# Nanobody mutations at a helical site on a DUF7226 protein

A tyrosine on one helix of the target, a DUF7226 domain-containing protein from Pasteurellaceae, lay where two loops of the starting nanobody met. The site extended across neighboring helices to the target's N-terminus. All structures and outcomes here came from models, and experiments might show something different.

Target sequence, possibly one domain of the protein: MIINFNDFNELDSTDAPQADDLHKVYTVTSLIGEEPTLSHDDQLLASKMGIVDRQVRYYKAAARILGFLDSKDCLTRAGRDLLSSQGDFMDTIVTAFQYSNIGVCWCTYYQVSSVLDVPLEITEVIKFLNYAFGANLSDSTKKRRAKTLIKWVNEYSQHIRTR

Starting nanobody: EVQLVESGGGQVETGGSLRLSCQASGSLDSLALLAWFRQRPGKEREFVATIFVFDDKTTYGSSVKGRFTISRDNAKSTVYLQMNSLKPEDTAVYYCYAVKPGGESWGQGTQVTVSS

Here is the predicted structure of the unmutated complex.
Amino acid sequence: MIINFNDFNELDSTDAPQADDLHKVYTVTSLIGEEPTLSHDDQLLASKMGIVDRQVRYYKAAARILGFLDSKDCLTRAGRDLLSSQGDFMDTIVTAFQYSNIGVCWCTYYQVSSVLDVPLEITEVIKFLNYAFGANLSDSTKKRRAKTLIKWVNEYSQHIRTR
Amino acid sequence: EVQLVESGGGQVETGGSLRLSCQASGSLDSLALLAWFRQRPGKEREFVATIFVFDDKTTYGSSVKGRFTISRDNAKSTVYLQMNSLKPEDTAVYYCYAVKPGGESWGQGTQVTVSS
Repeated sequence: MIINFNDFNELDSTDAPQADDLHKVYTVTSLIGEEPTLSHDDQLLASKMGIVDRQVRYYKAAARILGFLDSKDCLTRAGRDLLSSQGDFMDTIVTAFQYSNIGVCWCTYYQVSSVLDVPLEITEVIKFLNYAFGANLSDSTKKRRAKTLIKWVNEYSQHIRTR
Repeated sequence: EVQLVESGGGQVETGGSLRLSCQASGSLDSLALLAWFRQRPGKEREFVATIFVFDDKTTYGSSVKGRFTISRDNAKSTVYLQMNSLKPEDTAVYYCYAVKPGGESWGQGTQVTVSS
């Protein structure tokens, strides 16, 4: 049976991550978990993370996309589970990614069980973003978001090769 | 593998309403995406509605938007399709669909017939 999601294209900009570094997604989640008032102080978070204020907002948004922060930037149960993990937190992040709106759509589009198995050529990732977002993202934004997604998969791939 | 069983299909007049149910064999929270598809006579199976487990975001095919509503009840492990303002072109077999990392599952389908 052939599945066609072409009428689908209902994801929006809040589903697409802008933050490139998964370790920093862990870091922002951990900092907010330790001191919840930091979620509202981008300057102090930026200082503690060694990044600029605008990038802090990208990392908080990525943590929301992955379900580690809620809409008020408070730590969720998934965020607490990430921080108390006895195992590899990168595995936990990638699992959360695969359950996220964009991750499930990406795997479903290519009919694979893991983001490790999707094609990473930029043209293929942009093709997926055209399918999933339609006009909800501009073409230039799709190109930038494709690069972020490729970096996430590459970061995890590098992690599992060196462990 | 999650098992999905649809119910609630039947015959209804144009303008009428039906609610389809889909019972899953396990917790809906173990899934990433739930959806309804339909296959109209002589046509390929087509997308009807999706609900993302992550945040309950819903999406709809253009032909049903505004008339159909997807929802779920975690306590009953059930996903619903409320179909209002039914038209003869809504006549189809309706399939429940679920996805998680590692695989997808389909229901057996339930027939909906909308008479003029």

Numbering is sequential along each chain rather than by an antibody scheme. Each design mutated the baseline, the best design up to that point, and was compared with it.

## Pro101 to Leu

Mutating Pro101 to Leu in CDR3 sent computed binding sharply down. Leucine kept proline's contacts with target Gln98 and Tyr99 and added Cys107. Elsewhere, binder Ser30 lost its backbone hydrogen bond to Tyr99, and binder Phe47 and Phe52 each lost a contact. Proline's ring may have held the loop in a shape that seated the whole nanobody.

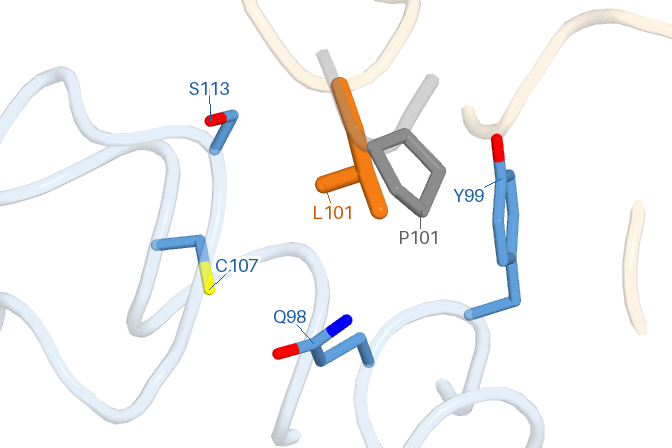
Pro101 to Leu beside target Gln98, Tyr99 and Cys107, with the old side chain gray, the new one orange and target residues blue. Each close-up shows one of several predicted models, with close polar atoms joined by dashes; a bond that most other predictions lack is treated as absent in the text.

## Ser30 to Asn, Phe54 to Tyr, Gly102 to Ala

Together, Ser30 to Asn, Phe54 to Tyr and Gly102 to Ala were far inferior by the score. The model could not place this nanobody reliably. The mutations disturbed all three CDRs, including Phe54's packing against target Leu66, Gly67 and Ser100, so none could be blamed individually.

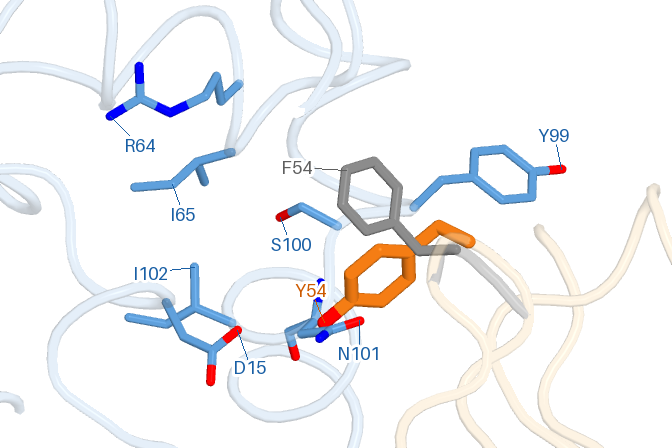
Phe54 to Tyr, overlaid on the baseline pose near target Arg64, Ile65 and Ser100.

## Phe54 to Trp

Phe54 to Trp was strongly disfavored by the calculation. No dependable pose emerged. This CDR2 position lay against target Gly67, where the surface is essentially backbone and may have had no room for a larger rigid ring.

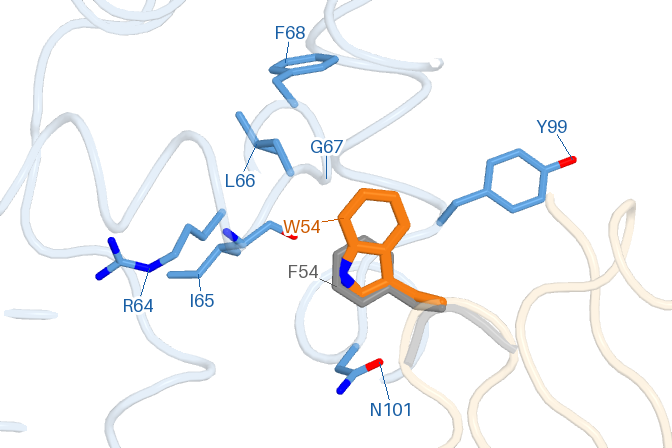
Phe54 to Trp, overlaid on the baseline pose near target Leu66, Gly67 and Tyr99.

## Leu31 to Ile, Phe54 to Asp, Asp55 to Thr

Computed binding fell steeply with Leu31 to Ile, Phe54 to Asp and Asp55 to Thr. The pose became uncertain. Leu31 had only grazed target Tyr99, while Asp55 had hydrogen-bonded to target Asn101 despite the like charge of nearby Asp15. Losing that bond or putting a carboxylate beside target Leu66 could each have been costly.

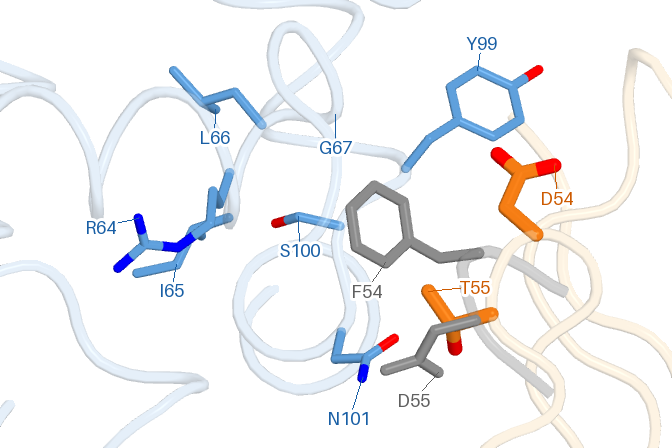
Phe54 to Asp and Asp55 to Thr, overlaid on the baseline pose near target Leu66, Gly67 and Asn101.

## Phe54 to Val

Phe54 to Val was superior by the score and became the baseline. Valine exchanged the ring's close packing for light contact with target Ile65, Gly67 and Tyr99 through Asn101, and binder Phe52 lost target Phe8. A gain despite less packing suggested that the ring had been an awkward fit.

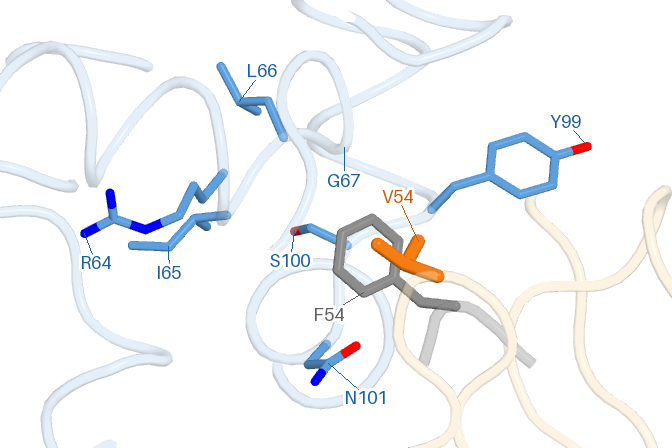
Phe54 to Val beside target Ile65, Gly67 and Ser100.

## Phe52 to Asn

With Phe52 to Asn, computed binding dropped a long way. This CDR2 ring had rested on target Leu11, Asn101, Val104 and Cys105, and the mutant had no reliable pose. A short polar amide probably could not cover that largely nonpolar patch.

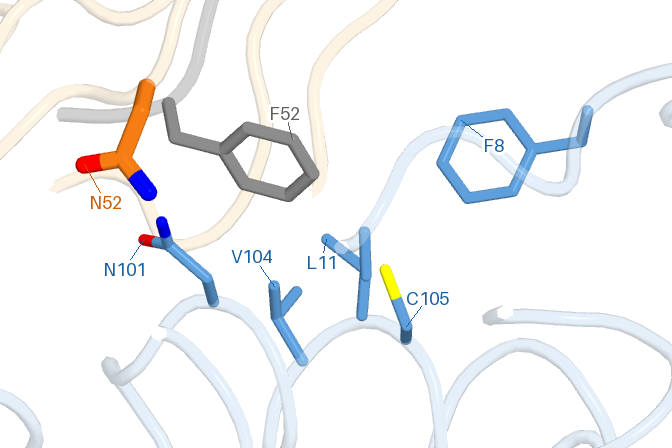
Phe52 to Asn, overlaid on the baseline pose near target Leu11, Val104 and Cys105.

## Phe52 to Ile

The calculation heavily disfavored Phe52 to Ile. Again the model found no convincing placement. Since isoleucine is hydrophobic too, the patch seemed to need the reach and flat face of the ring.

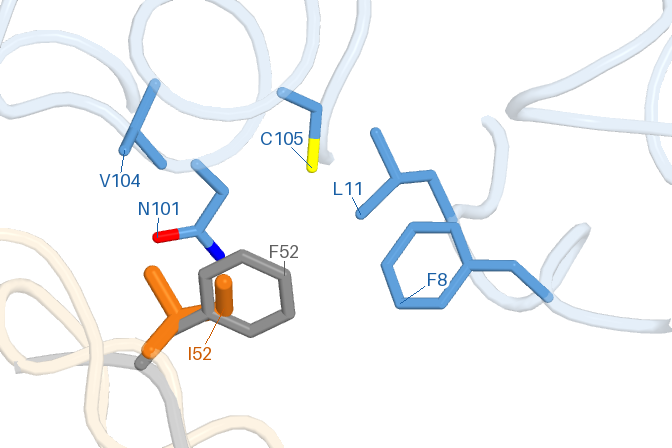
Phe52 to Ile, overlaid on the baseline pose near target Phe8, Leu11 and Val104.

## Ser30 to His, Gly103 to Glu, Glu104 to Gln

Computed binding went up with Ser30 to His, Gly103 to Glu and Glu104 to Gln, and all three entered the baseline. His30 gave up serine's hydrogen bond and only brushed target Tyr99. Glu103 made no lasting contact, while Gln104 newly skimmed target Ile2, Ile3 and Thr108.

Binder Lys100 and Pro101 gained packing on target Tyr99 and Ser113, respectively, although binder Leu33 lost target Val104 and binder Phe37 lost target Phe5. CDR3 may have settled more closely, but no single mutation could be credited.

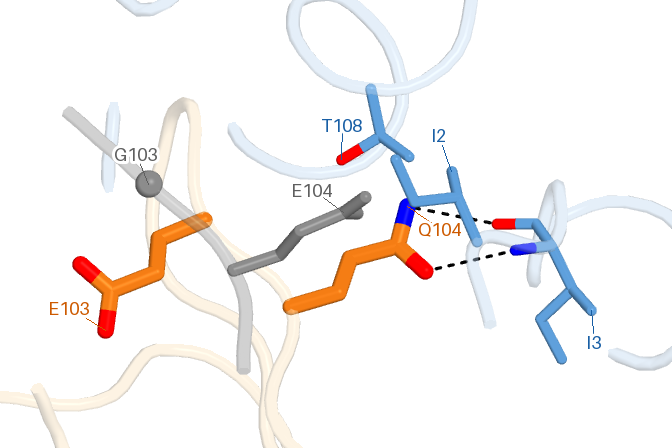
Glu104 to Gln and Gly103 to Glu, shown with target Ile2, Ile3 and Thr108.

## His30 to Ser, Val54 to Arg, Thr58 to Lys

His30 to Ser, Val54 to Arg and Thr58 to Lys came out about level by the score and were not kept. Arg54 hydrogen-bonded to the backbone of target Ile65, Leu66 and Ala96, so a long, flexible side chain could fit here. Ser30 did not recover its hydrogen bond, and Lys58 stayed clear of the target. Binder Leu33 and Phe37 regained their lost contacts, perhaps offset by binder Tyr97 and Pro101 leaving target Ile3 and Ser113.

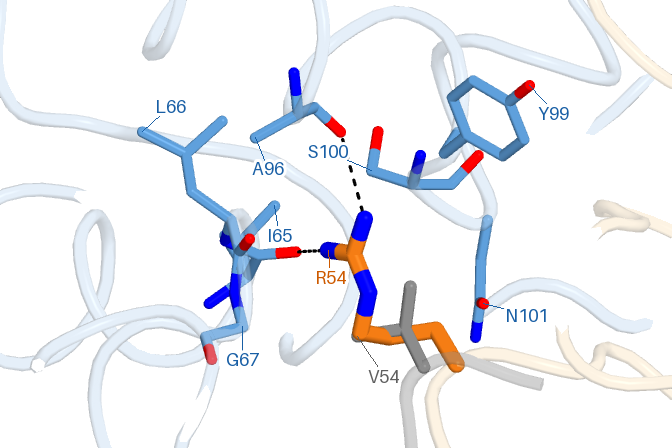
Val54 to Arg beside target Ile65, Leu66 and Ala96.

## His30 to Met, Phe52 to Tyr, Gln104 to Asn

Computed binding held steady under His30 to Met, Phe52 to Tyr and Gln104 to Asn, and the baseline stood. Tyr52 preserved phenylalanine's contacts, consistent with a need for a six-membered aromatic ring. Met30 remained marginal, the shorter Asn104 no longer reached the target, and binder Leu33 returned to target Val104.

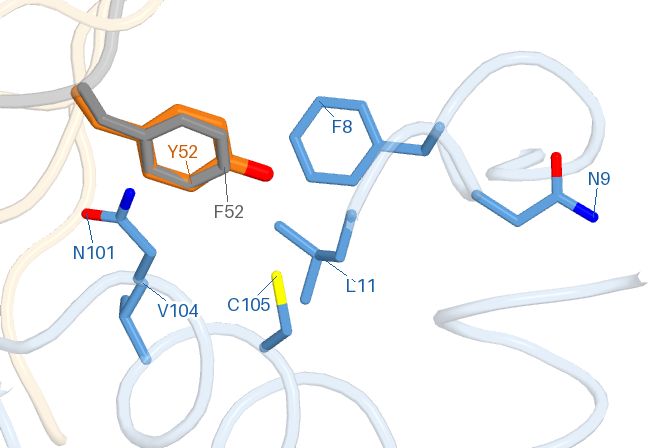
Phe52 to Tyr beside target Leu11, Asn101, Val104 and Cys105.

## Thr59 to His

Thr59 to His was neither favored nor disfavored by the calculation and was set aside. Threonine had grazed target Phe8 and Glu10, whereas histidine packed against Glu10 and hydrogen-bonded to its backbone. At this edge of CDR2, the new bond may merely have replaced one with water.

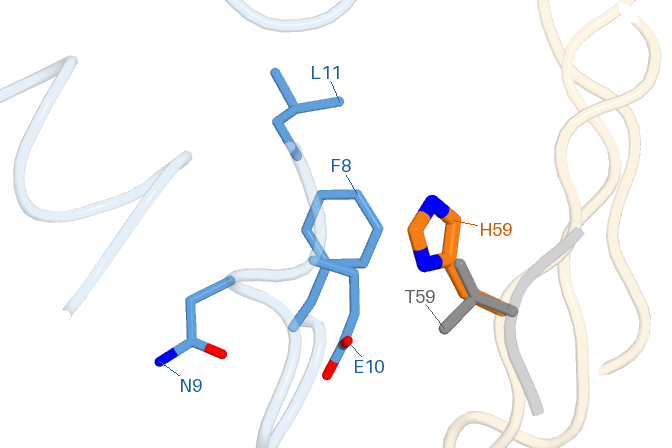
Thr59 to His beside target Phe8 and Glu10.

## Ala32 to Met

Ala32 to Met proved greatly inferior by the score. Alanine's methyl group in CDR1 had nestled against target Tyr99 and Val104. Methionine yielded no trustworthy pose, probably because that space was too tight.

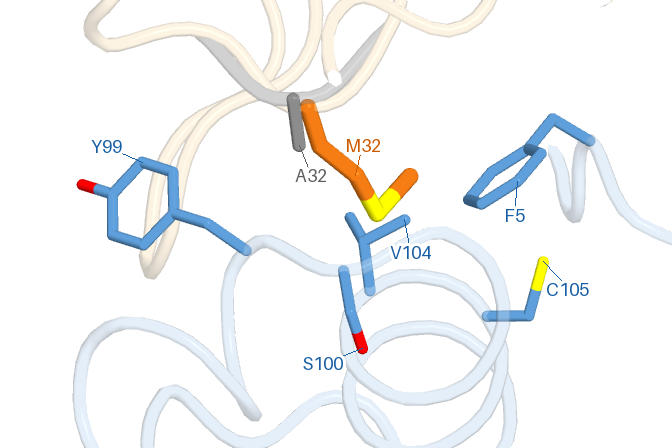
Ala32 to Met, overlaid on the baseline pose near target Tyr99 and Val104.

## Leu33 to Pro, Phe52 to Pro, Val99 to Leu

The combination of Leu33 to Pro, Phe52 to Pro and Val99 to Leu drove computed binding far down. Its placement was unresolved. Leu33 had made no steady contact, and binder Val99 only light ones with target Val104 and Thr108. Removing the Phe52 ring was a plausible cause, though two prolines could also have distorted the backbone.

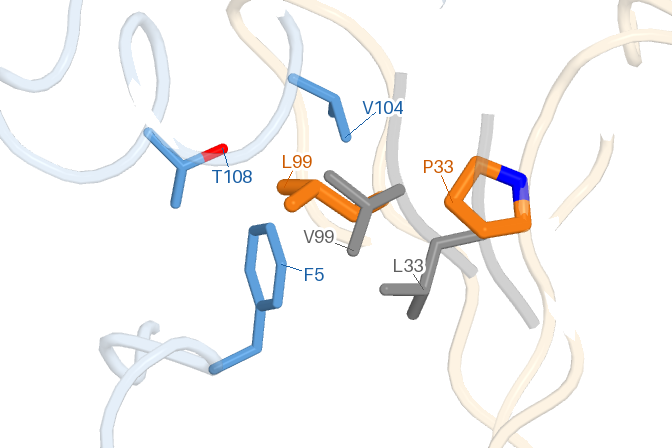
Val99 to Leu and Leu33 to Pro, overlaid on the baseline pose near target Phe5, Val104 and Thr108.

## Thr50 to Gly, Phe52 to His, Lys57 to Leu

Thr50 to Gly, Phe52 to His and Lys57 to Leu were disfavored by a wide margin in the calculation. No credible pose remained. Besides making the ring at 52 smaller and more polar, these CDR2 mutations removed Lys57's salt bridges to target Asp12 and Asp15 and Thr50's faint contact with target Phe8. Their separate costs were unknown.

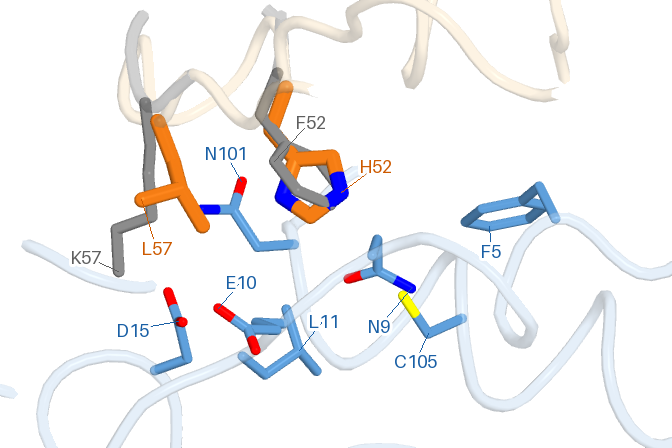
Phe52 to His and Lys57 to Leu, overlaid on the baseline pose near target Leu11, Asp15 and Asn101.

## Leu33 to Phe

Leu33 to Phe was inferior by the score. In CDR1, phenylalanine packed against target Phe5 and Val104, where the baseline's leucine had no stable partner. The added contacts did not explain the decline.

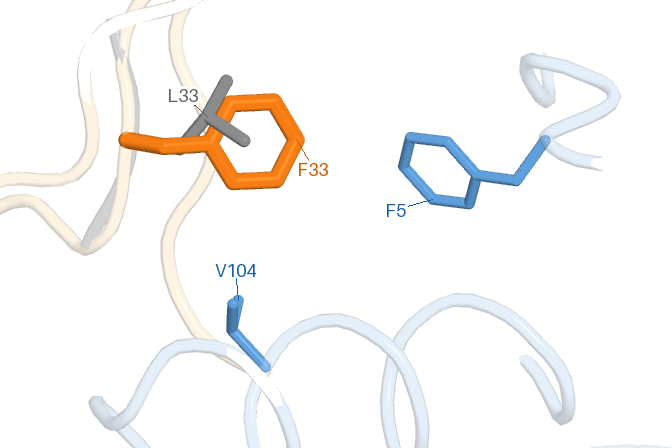
Leu33 to Phe beside target Phe5 and Val104.

## Pro101 to Ser

Computed binding went down drastically after Pro101 to Ser. Proline had packed on target Gln98, Tyr99 and Ser113, and serine left the pose in doubt. With both a larger nonpolar and a small polar replacement faring poorly, proline's backbone constraint looked important.

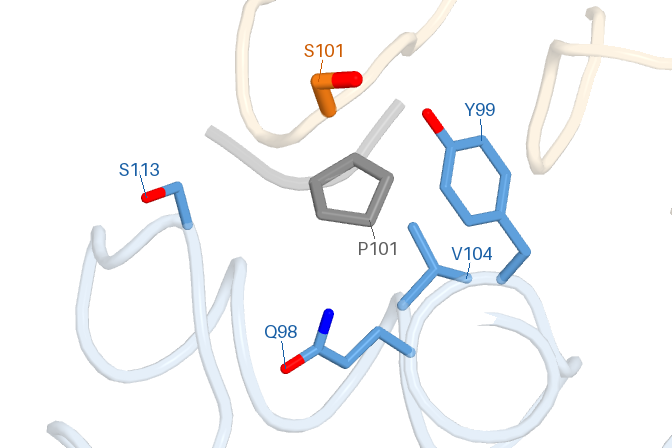
Pro101 to Ser, overlaid on the baseline pose near target Gln98, Tyr99 and Ser113.

## Thr50 to Ala

Thr50 to Ala left computed binding essentially unchanged and was not adopted. Both side chains made only glancing contact with target Phe8, so threonine's hydroxyl apparently contributed little.

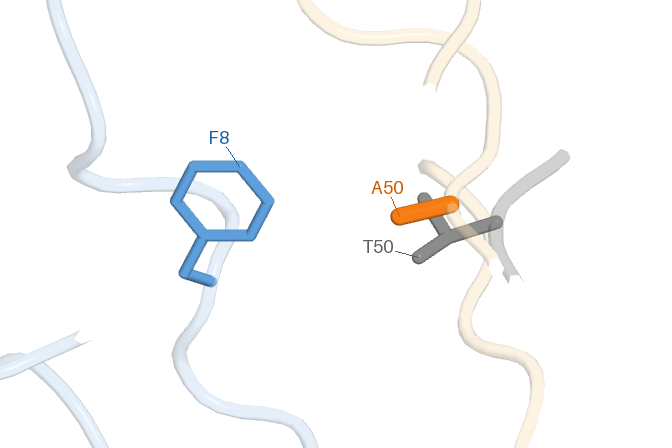
Thr50 to Ala beside target Phe8.

## Tyr97 to Val

The calculation favored Tyr97 to Val, which joined the baseline. At the base of CDR3, valine kept the packing against target Ile3. Binder Leu33, Phe52 and Lys57 gained packing on target Val104, Phe8 and Asp15, respectively. Removing the bulky ring may have let the two surfaces close together.

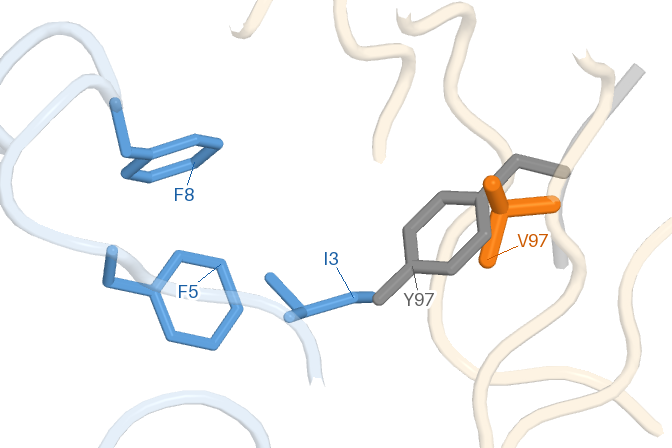
Tyr97 to Val beside target Ile3, Phe5 and Phe8.

## The design with His30, Val54, Val97, Glu103 and Gln104

The best design carried Ser30 to His, Phe54 to Val, Tyr97 to Val, Gly103 to Glu and Glu104 to Gln. It was far superior to the start by the score, and its interface was predicted with confidence.

Final nanobody: EVQLVESGGGQVETGGSLRLSCQASGSLDHLALLAWFRQRPGKEREFVATIFVVDDKTTYGSSVKGRFTISRDNAKSTVYLQMNSLKPEDTAVYYCVAVKPGEQSWGQGTQVTVSS

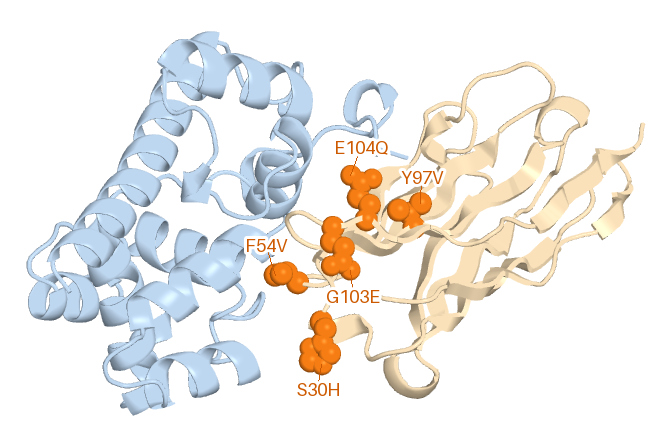
The final complex, with the target pale blue, the binder pale orange and side chains that differ from the start as orange spheres.

The predictions favored a binder anchored by Phe52, or possibly Tyr, on the target patch of Phe8, Leu11, Asn101, Val104 and Cys105. Around target Tyr99, they favored a small Ala32 and a rigid Pro101. Binder Lys57 supplied a positive charge for target Asp12 and Asp15, and binder Asp55 a hydrogen bond to target Asn101, though neither was mutated alone.

The target's N-terminal Met1 to Ile3 was covered by binder Phe37, Arg45, Val97, Val99, Gln104 and Trp106. Gln104 also hydrogen-bonded to the backbone of target Ile3, and binder Gly102 to that of target Val112.

The calculations preferred compact valines to aromatic rings at binder positions 54 and 97. They argued against enlarging Ala32, placing phenylalanine at 33, replacing Pro101 or giving up the six-membered ring at 52. Extra hydrogen bonds from positions 54 and 59 came with no net predicted gain.